The target is the transcriptional regulator MraZ from Limosilactobacillus fermentum: MFMGEYTHTIDDKGRLIIPAKFRSQLGDDFIITRGLDHCLYGYPLIEWQAVQQRLASLPSTNANARKLVRYFYSAACECQFDKQGRVNLPANLMQHAYLERDCVVIGVASHFEIWDAERWASYQDAAASDFDQLAAGFDGLSF

The starting design is an 81-residue minibinder: GRPLSKRQELALRFHERTFRKVKAYYERNPGDPKAREVYEKQAAIFKGAKDKREAIRELHAVDEKYPDAIAEFRAKYAAQQ

Predicted structure:
């Protein structure tokens, strides 16, 4: 289970440290691809298979479903850590998520996300002011 | 008012940086109507907001309304450098 928030920087060669607590859950190979809201999603391979099963249920005759699937899968990168626990981020993924240097890696239960640190601060500022209201918008939600 | 928190300072830096890139793109591409629309909304917020916290909230709403356009303008700005 991925939880918490960790600040890291992209080095001059485009490499980013993934937090040690997350690396222990990822195994030798894992997936990074485009995330919603202009971040990156990272998956252990077993969770990637679960995502595939959910997306496979979309009708192949629906043009929007094909556009979504193509956009999501065409950017997916099978990644490995180097000895220092870094991953190379392809330029197209860094561009999608606005990544320049300072990043925040967050846990979102079954996967992790990579955000531009300054943009994440803006997102959190909005969420902090709305948290109770957002929770109230979902019937039957309890913590 | 109160000084901005560290989170609010980072958020403002993001919006200021984004605005500079959108403005620069628009100035080089004045015929792009979406760039004009985004630039004008951002500029009005910086000019008219009563304080920086209000500016951060309003600029965040612009980002949510035009996320793909802003991403495109930032990318095209970077390629032009």

The site on MraZ combines a helical stretch from Glu118 to Ala126 with the loop residues Tyr98 and Glu100, the strand residues His38 and Asp116, and the helical pair Gln95 and His96. The binder meets it with helices 1 and 3. All structures and binding outcomes here are computed predictions, not measurements. Each variant is made from the best design so far, the incumbent, and compared with it. Mutations are always in the binder.

The first variant changes Ala11 to Leu and Ala71 to Phe. Ala11, in helix 1, rests against target Ala121 and Ser122, and Ala71, in helix 3, against target Tyr98. The pair is predicted to be severely damaging, and no reliable binding pose emerges. One or both positions probably lack room for so large a side chain.

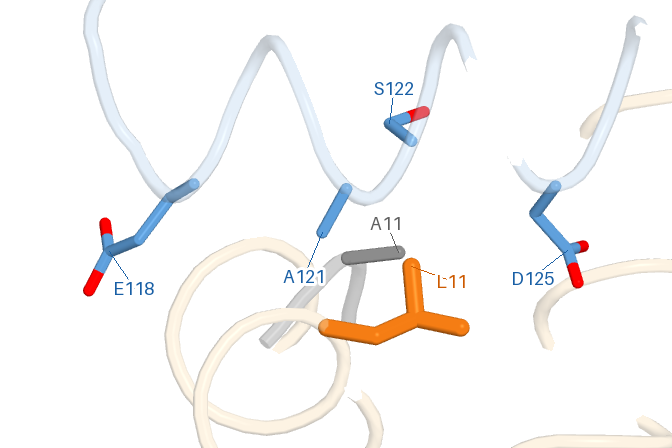
Ala11 to Leu, with the old side chain in gray, the new one in orange, and target Glu118, Ala121, Ser122 and Asp125 in blue. Throughout, dashed lines are the polar contacts of just the one model drawn; only those that persist from model to model count as bonds in the text.

Next come Arg13 to His in helix 1 and Asp68 to Phe in helix 3. Arg13 grazes target Glu118, while Asp68 hydrogen-bonds to target His38. This variant underperforms in silico. His13 packs against Glu118 and hydrogen-bonds to it, but Phe68 hardly reaches His38. The lost aspartate bond may outweigh the gain in helix 1.

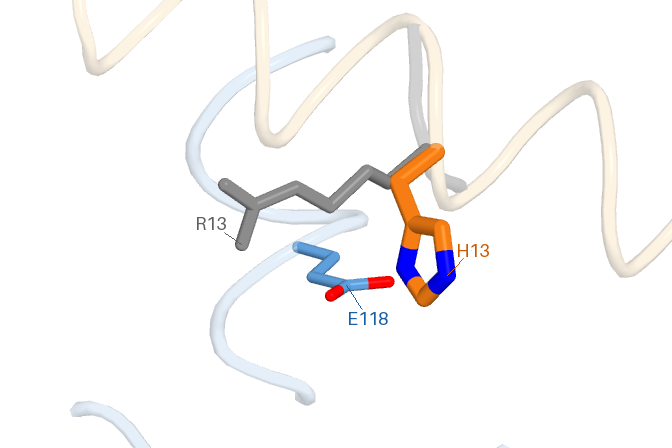
Arg13 to His, beside target Glu118.

Arg13 to Pro is combined with Arg17 to Glu. While Arg13 only skims target Glu118, Arg17, a turn further along, forms salt bridges with target Glu100, Asp116 and Glu118. The result is computed to be highly unfavorable, with no dependable pose. Proline may distort the helix, and the acidic cluster should repel glutamate, so either could be responsible.

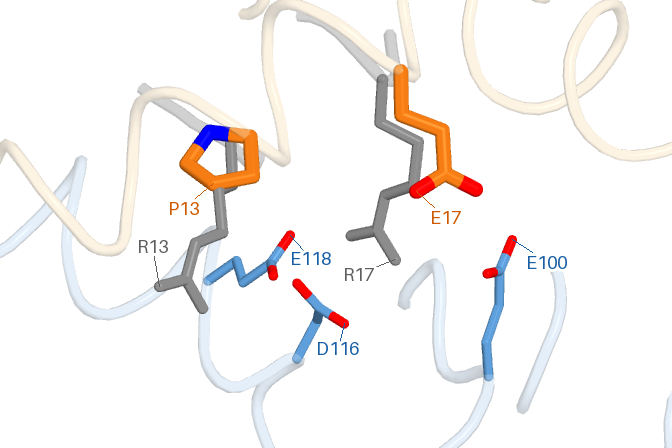
Arg17 to Glu and Arg13 to Pro, with target Glu100, Asp116 and Glu118.

Another helix 1 variant takes Phe14 to Leu and Arg17 to Asn. Phe14 lies against target Tyr98, Glu118 and Arg119, next to the salt bridges of Arg17. These mutations are expected to hurt badly, and the binder cannot be placed with confidence. Losing the ring's broad surface, the positive charge or both is the likely cause.

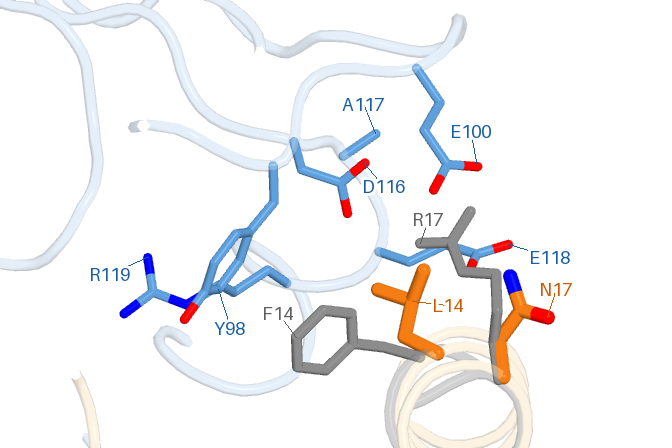
Phe14 to Leu and Arg17 to Asn, overlaid on the incumbent's pose near target Tyr98, Glu100, Asp116, Glu118 and Arg119.

Leu10 to Lys comes with Arg74 to Gly. Leu10, in helix 1, touches target Glu118 and Ala121. Arg74, in helix 3, leans on target Tyr98 and forms a salt bridge with target Glu100. The pair is predicted to be neutral and is not kept. Lys10 retains both contacts, plausibly through its long hydrocarbon stem. Gly74 makes no lasting contact, but binder Arg17, Thr18 and Ile70 now engage Tyr98, which may compensate.

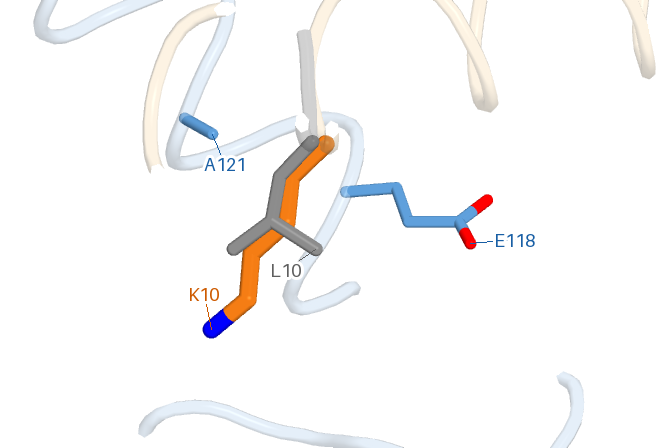
Leu10 to Lys, next to target Glu118 and Ala121.

In helix 3, His60 to Asn is paired with Pro67 to Gly. His60 hydrogen-bonds to target Ser122 and contacts target Tyr123 and Ala126, while Pro67 brushes target His38 and Tyr98. The variant is predicted to be deleterious. Asn60 keeps the hydrogen bond without the packing, and the Gly67 backbone bonds to His38 and Tyr98. Binder Ala11 and His15 also lose some packing, so a looser fit along the target helix may be the cost.

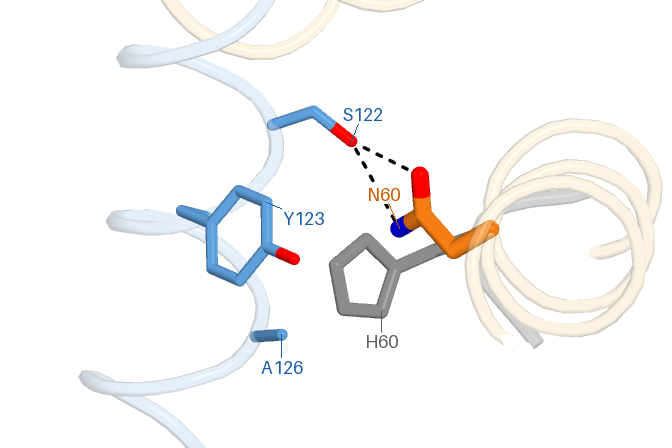
His60 to Asn, with target Ser122, Tyr123 and Ala126.

The next variant changes Gln8 to Arg and His60 to Leu. Gln8, in helix 1, just reaches target Asp125, and His60 holds its bond to target Ser122. The combination is computed to be unfavorable. Arg8 gains a salt bridge with Asp125, but Leu60 makes only glancing contacts, and binder Asp68 and Ala71 let go of target His38 and Tyr98, respectively. The new charge pair apparently cannot repay those losses.

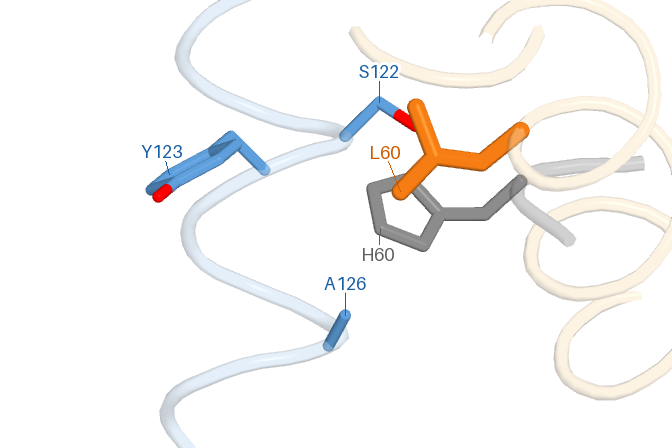
His60 to Leu, near target Ser122, Tyr123 and Ala126.

Gln8 to Glu is tried with His15 to Ser. Gln8 sits at the fringe of target Asp125, and His15, also in helix 1, both packs against target Ser122 and hydrogen-bonds to it. The pair is predicted to be strongly deleterious, leaving no credible pose. Glu8 may be repelled by Asp125, and serine may be too short to stand in for histidine.

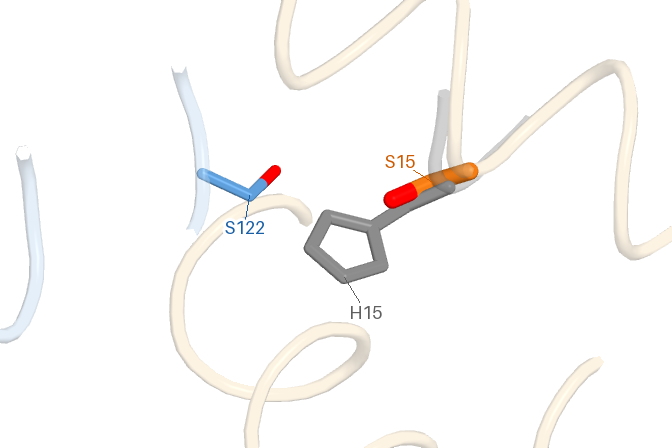
His15 to Ser, beside target Ser122.

Arg13 to Lys and Phe14 to Arg alter adjacent residues, one lightly touching target Glu118 and the other nestled among target Tyr98, Glu118 and Arg119. The variant underperforms by a wide margin in silico, and its placement is uncertain. Because lysine preserves the charge at 13, suspicion falls more on replacing the ring with a cation near Arg119, although that change is not isolated.

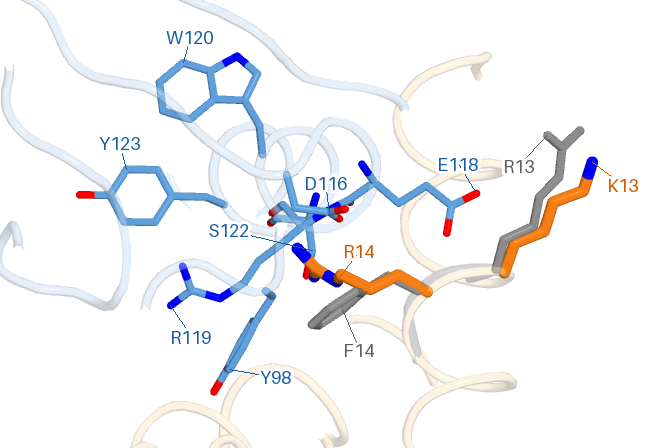
Phe14 to Arg and Arg13 to Lys, overlaid on the incumbent's pose near target Tyr98, Glu118 and Arg119.

Arg17 to Asn now joins His60 to Leu, replacing the partners of the target's acidic cluster and its Ser122. The pair is predicted to be tolerated, about level with the starting design, which remains the incumbent. Asn17 has no stable contact, Leu60 packs against target Ser122 and Tyr123, and binder Gln8 gains a hydrogen bond to target Asp125. The contacts do not explain why losing the salt bridges costs so little. The result does suggest that Phe14 to Leu contributed to the earlier loss of pose.

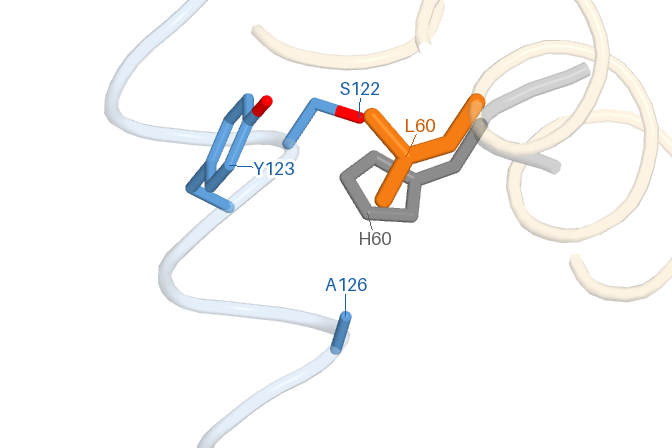
His60 to Leu, with target Ser122, Tyr123 and Ala126.

Asp63 to Phe and Tyr77 to Leu change two helix 3 residues that have no consistent contact with the target. This variant is predicted to be advantageous and becomes the incumbent. Phe63 packs against target Tyr98 and Arg119, while Leu77 stays out of the interface. Nearby contacts shift: binder Glu64 gains a salt bridge with Arg119, and binder Lys21 loses one with target Glu100. A ring can cover both a tyrosine and the stem of an arginine, so Phe63 is the likelier contributor, though it is not tested alone.

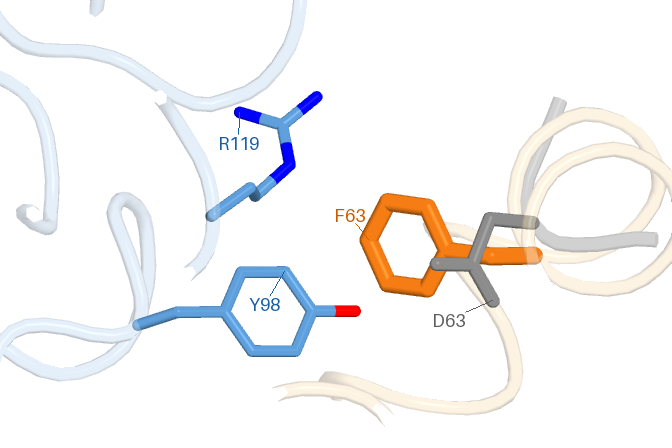
Asp63 to Phe, with target Tyr98 and Arg119.

On this background, His60 to Asn is paired with Ala71 to Val. His60 bonds to target Ser122 and touches target Ala126, while Ala71 meets target Tyr98 through packing and a backbone hydrogen bond. The variant outperforms the incumbent in silico, and both mutations carry forward. The new residues keep those contacts, and binder Glu64 loses its salt bridge, so the contacts offer no clear explanation. Valine may simply fill the space beside Tyr98 more snugly.

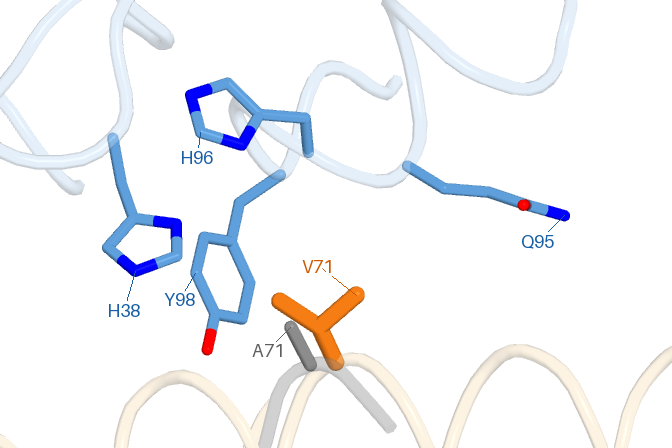
Ala71 to Val, among target His38, Gln95, His96 and Tyr98.

Arg17 to Asn is next combined with Ile56 to Tyr. Arg17 now bonds to the backbone of target Tyr98 as well as bridging the acidic cluster, and Ile56, in helix 3, grazes target Asp125. The pair is predicted to be very damaging. Asn17 manages only a hydrogen bond to target Glu100, Tyr56 bonds to Asp125, and binder His15 loses its bond to target Ser122. Since Asn17 was tolerated once, either the bulky tyrosine is costly or the arginine matters more in this setting.

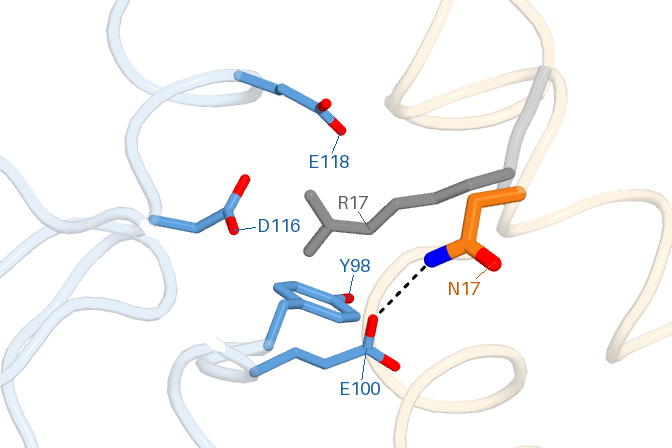
Arg17 to Asn, with target Tyr98, Glu100, Asp116 and Glu118.

Glu58 to Leu accompanies Pro67 to Gly, both in helix 3. Glu58 has no regular partner on the target, whereas Pro67 now rests on target His38 and bonds through its backbone to target Tyr98. The variant is predicted to be beneficial and takes over as incumbent. Gly67 keeps the backbone bond, and Leu58 stays off the interface. Binder Phe63 reaches His38, Ala11 packs against target Ala121, and Asn60 switches its bond from target Ser122 to Asp125, though His15 and Arg74 each give up a polar contact. Glycine may let the binder resettle, but Asn60 and Gly67 together underperformed in the starting design, so any benefit seems to depend on the other mutations.

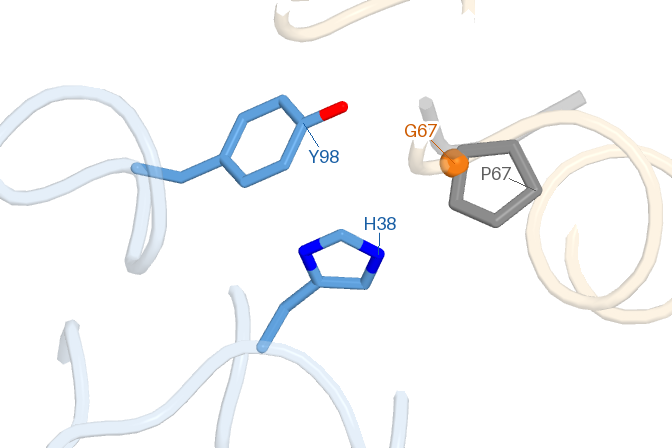
Pro67 to Gly, near target His38 and Tyr98.

Back in helix 1, the mutations are Arg13 to Asp and His15 to Asn. Arg13 by now forms a salt bridge with target Glu118, while His15 only brushes target Ser122. The changes are expected to hurt. Asn15 remains marginal, and Asp13 puts a negative charge close to Glu118. Turning attraction into repulsion is the probable cost.

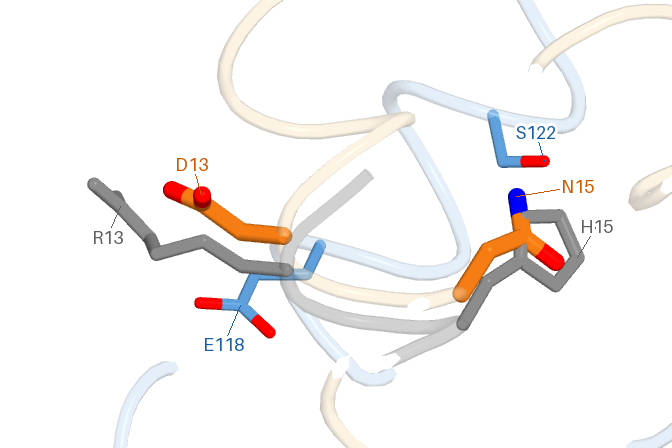
Arg13 to Asp and His15 to Asn, with target Glu118 and Ser122.

Lys34 to Leu and Lys41 to Glu fall in helix 2, where neither lysine engages the target. The outcome is predicted to be neutral, and the incumbent stays. The new residues make no persistent contact either, which probably explains why the altered charge matters so little.

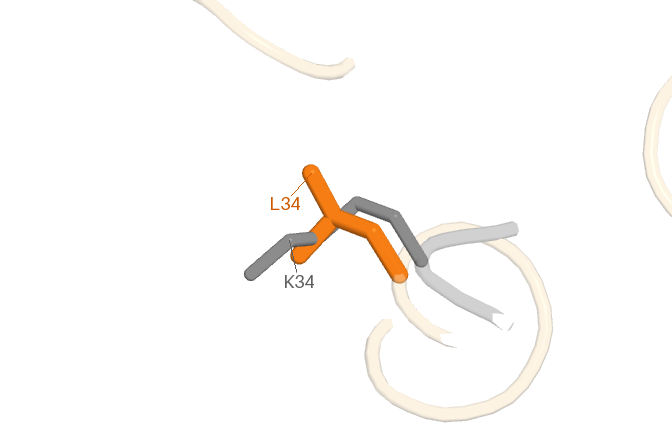
Lys34 to Leu, with no target residue near enough to draw.

Phe14 to Glu is paired with Arg74 to Asn. Both original residues lie against target Tyr98. Phe14 also touches target Glu118 and Arg119, and Arg74 bonds to the backbone of target Gln95. The variant is computed to be strongly unfavorable and yields no trustworthy pose. Removing Arg74 was tolerated earlier, which points toward the exchange of a ring for an acid beside Glu118.

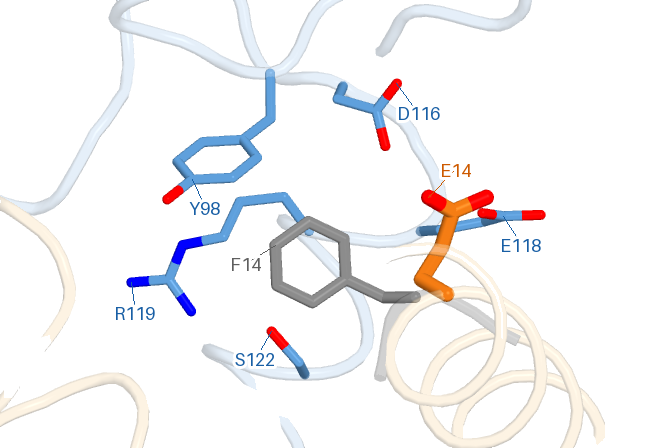
Phe14 to Glu, overlaid on the incumbent's pose near target Tyr98, Glu118 and Arg119.

Arg13 to Asn comes with Phe14 to Tyr. Arg13 pairs with target Glu118, and Phe14 sits against that residue and target Tyr98 and Arg119. The mutations are expected to hurt greatly, and no convincing complex forms in the model. The added hydroxyl may not fit, although the lost charge at 13 could also contribute.

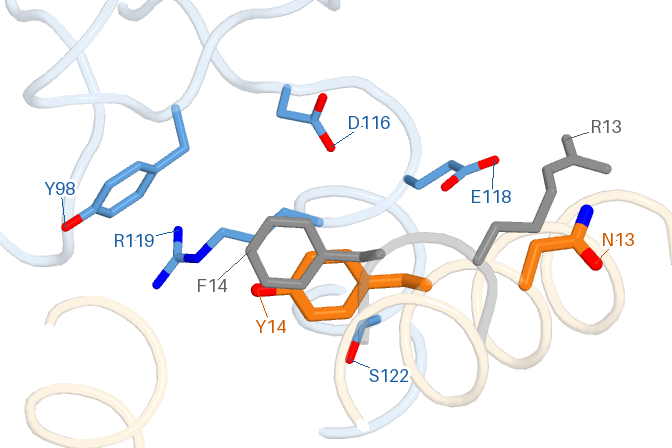
Phe14 to Tyr and Arg13 to Asn, near target Tyr98, Glu118 and Arg119.

The best design overall carries Glu58 to Leu, His60 to Asn, Asp63 to Phe, Pro67 to Gly, Ala71 to Val and Tyr77 to Leu, all in helix 3. It far outperforms the starting design in silico, and its interface is predicted with confidence.

Its sequence is: GRPLSKRQELALRFHERTFRKVKAYYERNPGDPKAREVYEKQAAIFKGAKDKREAIRLLNAVFEKYGDAIVEFRAKLAAQQ

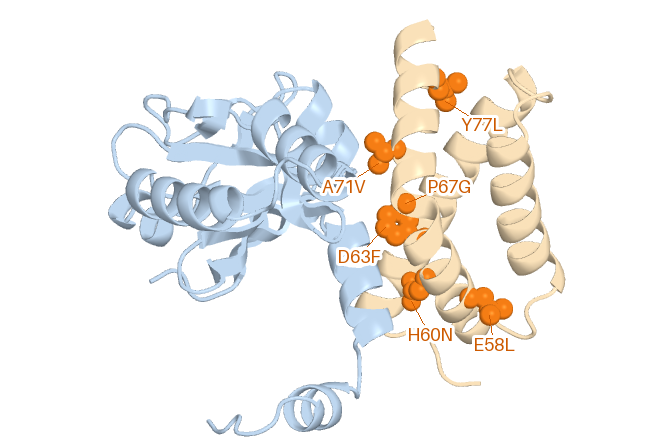
The final complex, with the target in pale blue, the binder in pale orange and side chains that differ from the start as orange spheres.

The predictions favor a binder that surrounds target Tyr98, here with Phe14, Thr18, Phe63, Ile70, Val71 and Arg74, supported by backbone hydrogen bonds from positions 67 and 71. Phenylalanine looks especially important at 14, since every variant replacing it loses a reliable pose, though each carries a second mutation. Arginines at 13 and 17 suit the target's acidic cluster of Glu100, Asp116 and Glu118, even if Arg17 is dispensable in one combination. Along the target helix, the favored binder packs with the long side chains of Arg7 and Leu10 and the small one of Ala11. Asn60 and Asp68 supply hydrogen bonds to target Asp125 and His38, respectively.

The same predictions argue against acidic residues facing the target's acids, proline within helix 1, and large side chains at 11 and 71 together. They also favor retesting mutations as the interface changes, because Asn60 and Gly67 are unfavorable as a pair at the start, yet both belong to the best design.